The target is a DUF2383 domain-containing protein from Emticicia. Its binding site is mostly helical, mixing nonpolar side chains with polar and charged ones.

Target sequence: MEKFNEEAMRSLILLREINAVRVKGYQKAVDMIKNGNSKKYFQVQINETNDLTECINRSIAAVHVDRARPNKIEHEKIHQSQFYFTMAASSTNPRTVALSCQLGDKFAEKAYASALTAIQFLSLPELLTLLGKHISSLRKSFESTQEAFDLALVY

The binder is a nanobody, and its starting sequence is our first lead: QVQLVETGGGLVQAGGSLRLSCATSGFTSDRYLMGWYRQAPGKERELVASIYDNGKARYADSVKGRFTISRDNAKNTISLEMNSLKPDDTAVYYCNIIAFGEDFTYNWGQGTQVTVSS

Here is the predicted structure of the unmutated complex.
Amino acid sequence: MEKFNEEAMRSLILLREINAVRVKGYQKAVDMIKNGNSKKYFQVQINETNDLTECINRSIAAVHVDRARPNKIEHEKIHQSQFYFTMAASSTNPRTVALSCQLGDKFAEKAYASALTAIQFLSLPELLTLLGKHISSLRKSFESTQEAFDLALVY
Amino acid sequence: QVQLVETGGGLVQAGGSLRLSCATSGFTSDRYLMGWYRQAPGKERELVASIYDNGKARYADSVKGRFTISRDNAKNTISLEMNSLKPDDTAVYYCNIIAFGEDFTYNWGQGTQVTVSS
């Protein structure tokens, strides 16, 4: 169980990093978009990400493993998502922001799913549930983000 | 809604083998994590083995090398082959699913008793 606690802790720390840049990327989308429905959709992405981060923070406190460090493979997966959300947050081109958020979400979904398997061996039913729901939300957002962006760009 | 029904529990002597099966119905997700948990009297429920939608399996250290989880896609069942059973393996075994496709489901079976005598 100590080995699983360390693996889970590393995963949770990396997910917080993804969540931070995901919020920044989607905040850029909110700032660029004047269409009210599209803006509201992007704000929902921010709110759900922040809710997950709060649950992660509570779970980290409960696990009591202070020295966890990500390995190279875990870093590579997280870097892909971070790269695209960072690109979104720093771009002034709406197509780049939209595409970068979509690509960021594609890689984030993989990182979140990997983390789900890592935490399964802990007694964290609230986090398992919220992470699973968040992954489902990301899968829905692949099309919805494109639709919201397309609507916003027309007018 | 996904329904889960466990079978195959029973009484077995130490060193023996059992095969648990979990039949699923209402399952429509392409993304899921399924597993076997167990709960011994006076203890918390613990994950024993899990299998991912890509076939990757993971095991608790206490059962690694003795238990094998597998999935039969044609019959929508998962199985737990338990070999070299020990009295410490005595518990109620539960099947579980977390489905995280476009719709989220988190559900449990009713459990099956496994008793390993000395």

Numbering runs sequentially along each chain, not by an antibody scheme. Every structure and binding effect here, however plausible, is computed rather than measured.

## Variant 1: CDR1 and CDR2

Problem: What's the predicted effect of L33R with R58S on binding?

Solution: Negative, strongly. In the current lead, Leu33 rests against the target's Thr117 and Gln120. Arg58 forms a salt bridge with target Glu7, hydrogen-bonds to the Thr117 backbone and lies against target Phe121. The variant has no reliable pose, and either substitution could be responsible.

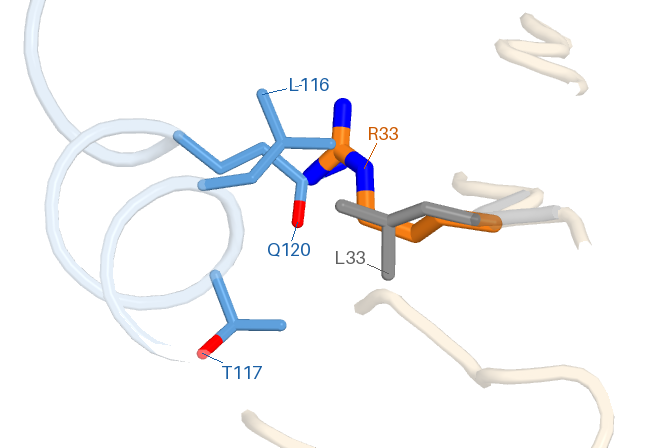
L33R beside target Leu116, Thr117 and Gln120, with the old side chain gray, the new one orange and target residues blue. Only one of the repeated predictions is pictured each time, with dashes for its possible hydrogen bonds; the text counts only contacts that most of the models share.

## Variant 2: Two hydroxyls

Problem: Say whether R58T with F100Y raises predicted binding.

Solution: It doesn't; it lowers it sharply. Phe100, in CDR3, sits on the target's Leu116, Gly132 and Ile135, and its backbone hydrogen-bonds to target Ser136. That nonpolar patch may not suit a hydroxyl, though Arg58 is lost too.

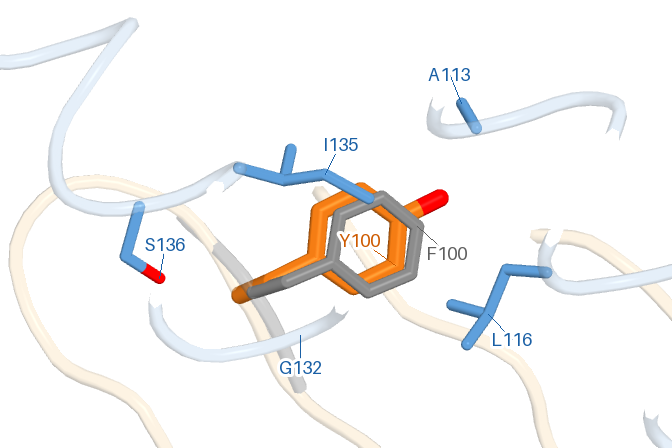
F100Y with target Leu116, Gly132 and Ile135.

## Variant 3: Leucine and tyrosine

Problem: What happens to binding when the binder carries R58L and F100Y?

Solution: It is predicted to deteriorate badly. Leucine could in principle cover target Phe121, yet no convincing complex emerges. Suspicion falls on the repeated F100Y, but neither variant isolates it.

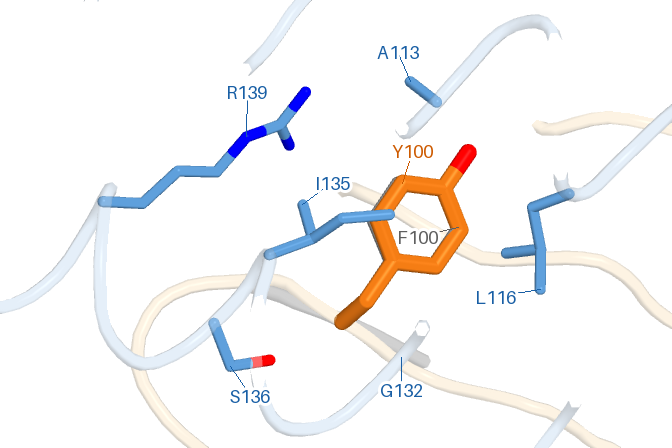
F100Y among target Leu116, Ile135, Ser136 and Arg139.

## Variant 4: A ring at 101

Problem: How does G101Y affect modelled binding?

Solution: Negatively, by a wide margin. Gly101 in CDR3 hydrogen-bonds through its backbone to target Ser136. A large ring plausibly prevents this close approach to the helix.

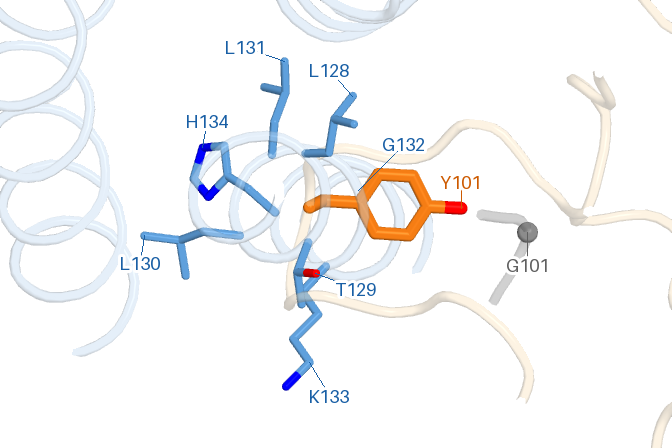
G101Y near target Thr129, Gly132 and Lys133.

## Variant 5: The CDR3 phenylalanines

Problem: Do F100L and F104Y together raise computed binding?

Solution: They don't; it falls steeply. Phe104 lies over the target's Thr129, Gly132 and Lys133, so both binder rings meet at a glycine, where a helix leaves room for flat side chains. Shrinking one and adding a hydroxyl to the other may spoil that fit.

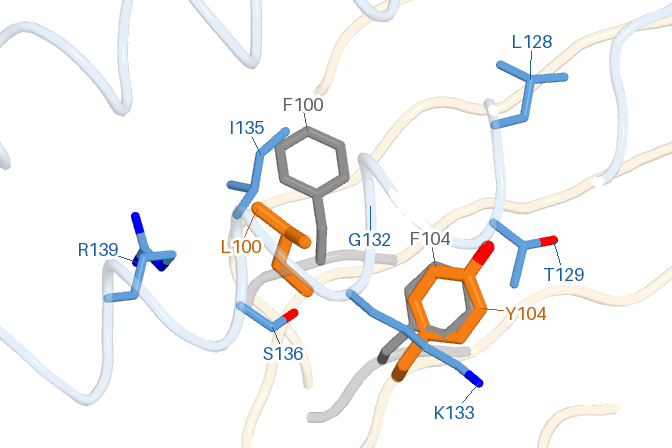
F100L and F104Y with target Thr129, Gly132, Lys133 and Ile135.

## Variant 6: The CDR1 aspartate

Problem: What happens to binding with D30Y?

Solution: It is expected to become much weaker. Binder Asp30 forms a salt bridge with target Arg139, which neutral tyrosine cannot reproduce. The lost charge is a likely cause, although added bulk may contribute.

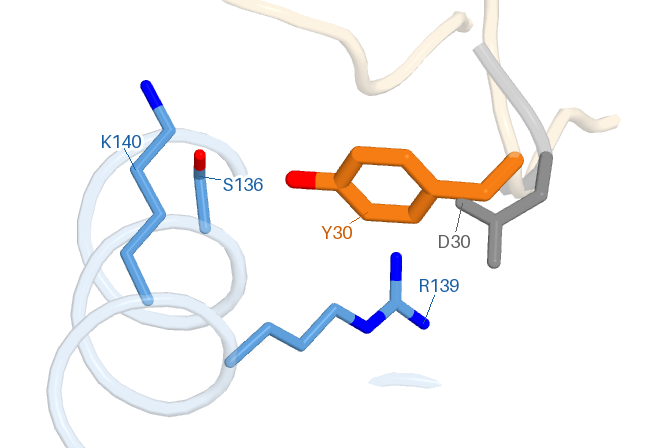
D30Y beside target Ser136, Arg139 and Lys140.

## Variant 7: Trading polarity

Problem: What's the predicted effect of L33Q with E102I?

Solution: Negative, markedly. Glutamine makes the contact with target Thr117 and Gln120 more polar, while isoleucine removes a CDR3 acid that leans on target Lys140. With no dependable pose, we cannot see which matters.

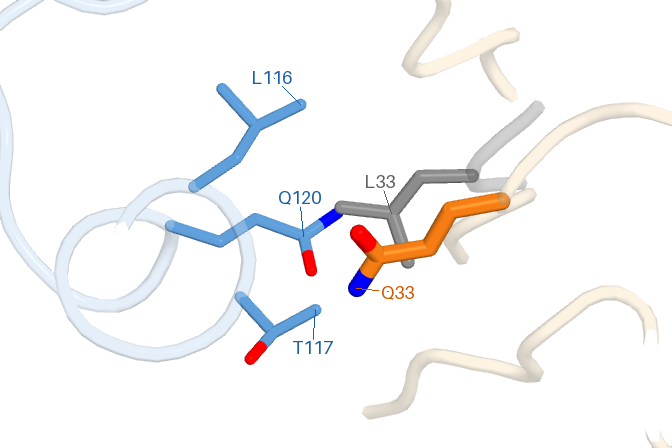
L33Q with target Leu116, Thr117 and Gln120.

## Variant 8: The end of CDR3

Problem: Say whether Y106R raises modelled binding.

Solution: It doesn't; it lowers it greatly. Binder Tyr106 only grazes the target's Leu128 and Thr129, so the contacts do not explain the loss. Perhaps the ring supports the shape of CDR3.

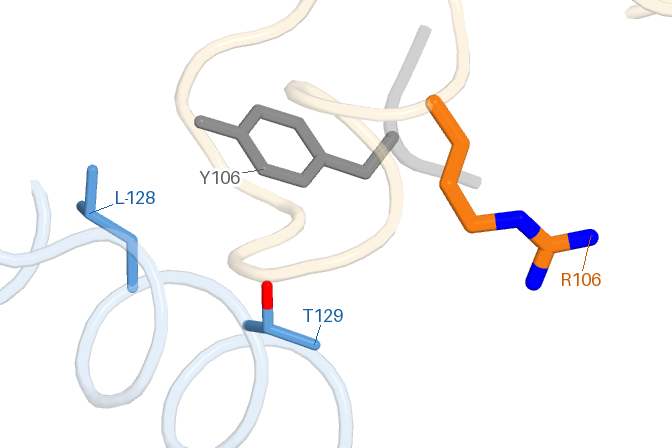
Y106R near target Leu128 and Thr129.

## Variant 9: Aromatics in two loops

Problem: How does binding respond to R31Y with G101W?

Solution: It deteriorates severely in the prediction. Arg31 in CDR1 pairs its charge with target Glu109 and lies against the like-charged target Arg139. Tyrosine gives up that salt bridge, and tryptophan probably repeats the crowding suspected for G101Y.

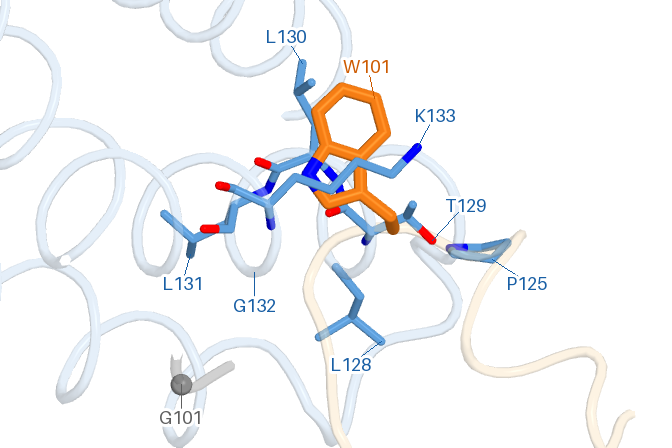
G101W near target Leu128, Thr129 and Gly132.

## Variant 10: One smaller, one larger

Problem: What's the computed effect of S50G with G101F?

Solution: Negative, heavily. Glycine lacks the hydroxyl of CDR2's Ser50, a residue hydrogen-bonded to target Gln120. Another ring at binder position 101 might suffice for the loss, so the value of that bond remains open.

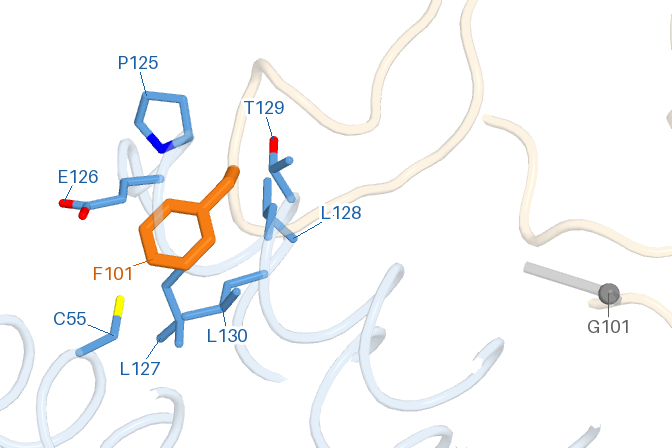
G101F near target Pro125, Leu128 and Thr129.

## Variant 11: Two glutamines

Problem: Does R58Q with E102Q raise predicted binding?

Solution: It doesn't; binding is about flat, and the current lead stays. Gln58 still rests on target Phe121, but loses the bonds to target Glu7 and Thr117. Gln102 merely brushes the target's Ser136, Arg139 and Lys140. Unless the substitutions offset each other, Arg58's salt bridge appears dispensable, so its loss alone is a poor explanation for the earlier drops.

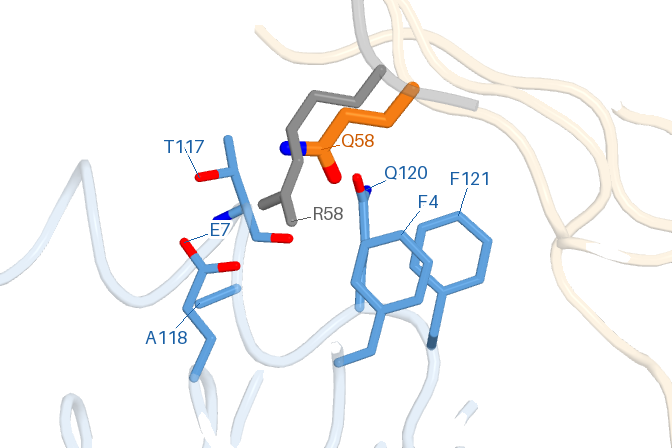
R58Q with target Glu7, Thr117 and Phe121.

## Variant 12: Nitrogen-bearing rings

Problem: What happens to binding when the binder carries R58W and F100H?

Solution: It is predicted to fall a long way. Tryptophan may be too broad beside target Phe121, and histidine too polar for target Leu116 and Ile135. No trustworthy pose is available to decide between these readings.

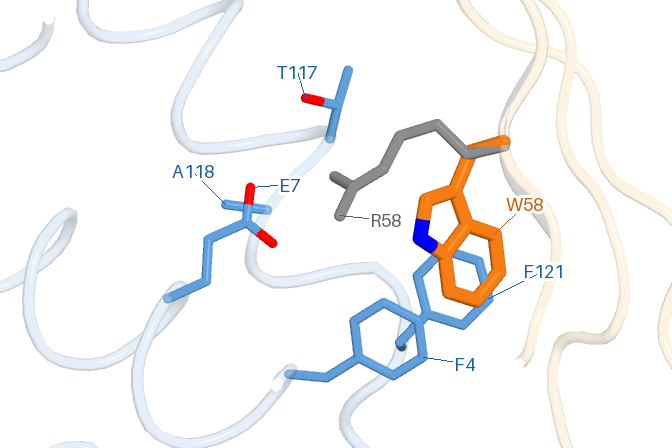
R58W with target Phe4, Glu7 and Phe121.

## Variant 13: An amide at 101

Problem: What's the modelled effect of G101Q?

Solution: Negative, and large. Trouble at this position extends beyond rings: even a flexible side chain may be too long where the binder's backbone meets target Ser136.

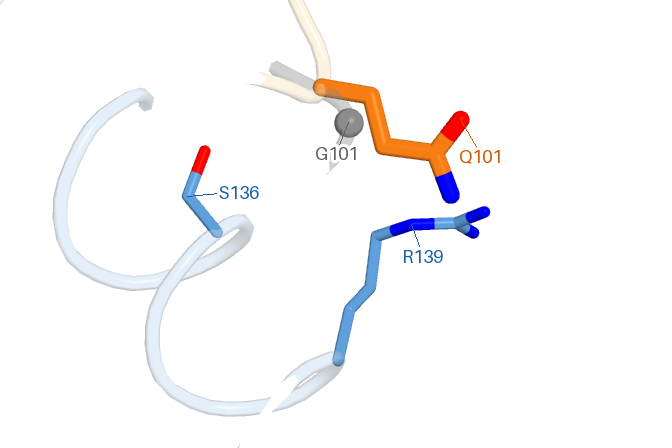
G101Q beside target Ser136 and Arg139.

## Variant 14: Around target Gln120

Problem: Say whether L33Y with S50N raises expected binding.

Solution: It doesn't; it lowers it substantially. The binder's Leu33 and Ser50 both touch target Gln120, one by packing and one by a hydrogen bond. Enlarging both may overfill that space.

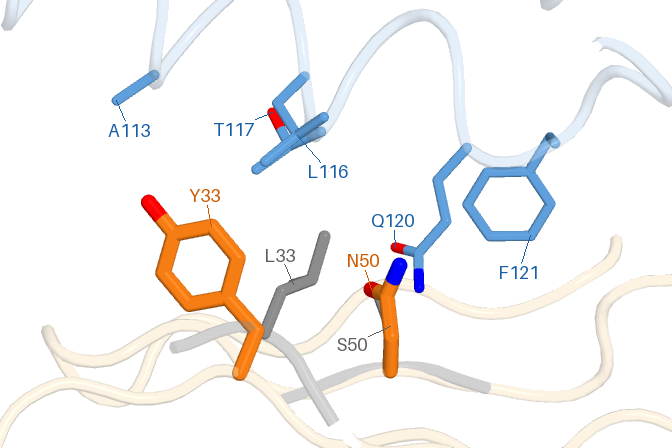
L33Y and S50N around target Thr117, Gln120 and Phe121.

## Variant 15: Methionine and aspartate

Problem: What becomes of binding with I98M and G101D?

Solution: It is predicted to improve, and both CDR3 substitutions pass into the current lead. Ile98 scarcely reaches target Leu128, whereas the longer, flexible Met98 settles against target Leu116 and Leu128. Asp101 keeps the backbone hydrogen bond to target Ser136, and binder Phe100 gains one to target Arg139.

Aspartate is shorter than the other replacements tried at 101, and its charge may suit the nearby Arg139. Still, neither substitution is tested alone, so the credit belongs to the pair.

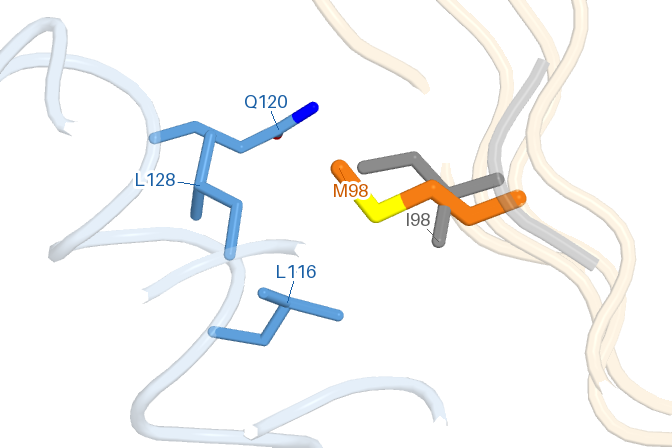
I98M with target Leu116, Gln120 and Leu128.

## Variant 16: Arginine in CDR2

Problem: What's the predicted effect of adding Y59R?

Solution: Positive, and it joins the current lead. Tyr59 makes only glancing contact with target Phe121, and Arg59 touches target Phe4 and Phe121 just as lightly. These contacts do not account for the gain.

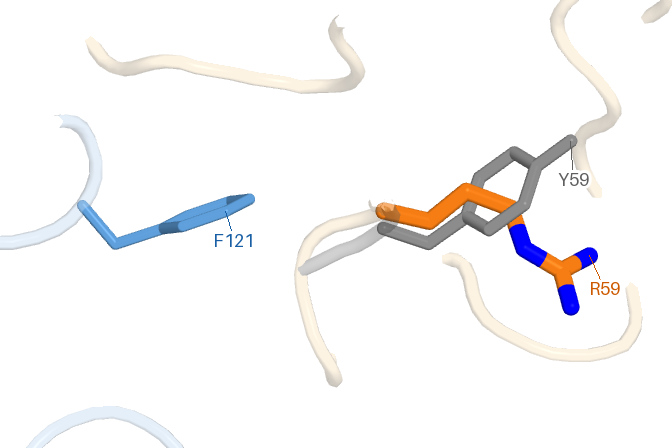
Y59R beside target Phe121.

## Variant 17: Two arginines

Problem: Do K56R and M98R raise computed binding?

Solution: They don't; it drops far below the current lead's. K56R conserves charge at a CDR2 position that hardly meets target Ser114. M98R replaces a nonpolar contact on target Leu128 with a charged group, making it the likelier, though unproven, cause.

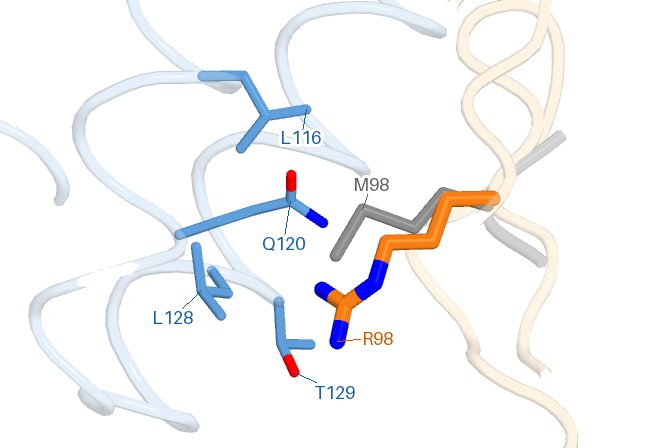
M98R with target Leu116, Gln120 and Leu128.

## What the target wants

The best design carries Y59R, I98M and G101D. It is predicted to bind far better than the start, with moderate confidence in its modelled interface.

Final sequence: QVQLVETGGGLVQAGGSLRLSCATSGFTSDRYLMGWYRQAPGKERELVASIYDNGKARRADSVKGRFTISRDNAKNTISLEMNSLKPDDTAVYYCNIMAFDEDFTYNWGQGTQVTVSS

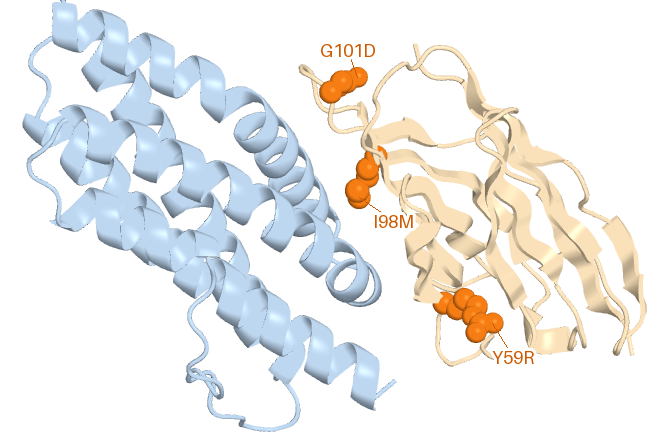
The final complex, with the target pale blue, the binder pale orange and the Y59R, I98M and G101D side chains as orange spheres.

The predictions favor a nonpolar centre: binder Phe100 and Phe104 around target Gly132, Met98 on target Leu128, and Leu33, framework Leu47 and Tyr52 along the target helix from Ala113 to Phe121.

Around it, they favor complementary polar groups: binder Asp30 opposite target Arg139, Arg31 opposite target Glu109, and a small hydrogen-bonding Ser50 at target Gln120. Binder Asp61 also reaches the target's Met1 and Phe4 in the final model. Position 58 covers target Phe121 as arginine or, alongside E102Q, as glutamine, while arginine is preferred at 59 for unclear reasons.

The CDR3 backbone is best kept close to target Ser136 and Arg139, with glycine or, alongside Met98, aspartate at 101. The predictions argue most directly against long or aromatic side chains at 101, and against D30Y and Y106R. Paired substitutions also caution against replacing Leu33 or Phe100, or putting a positive charge at 98.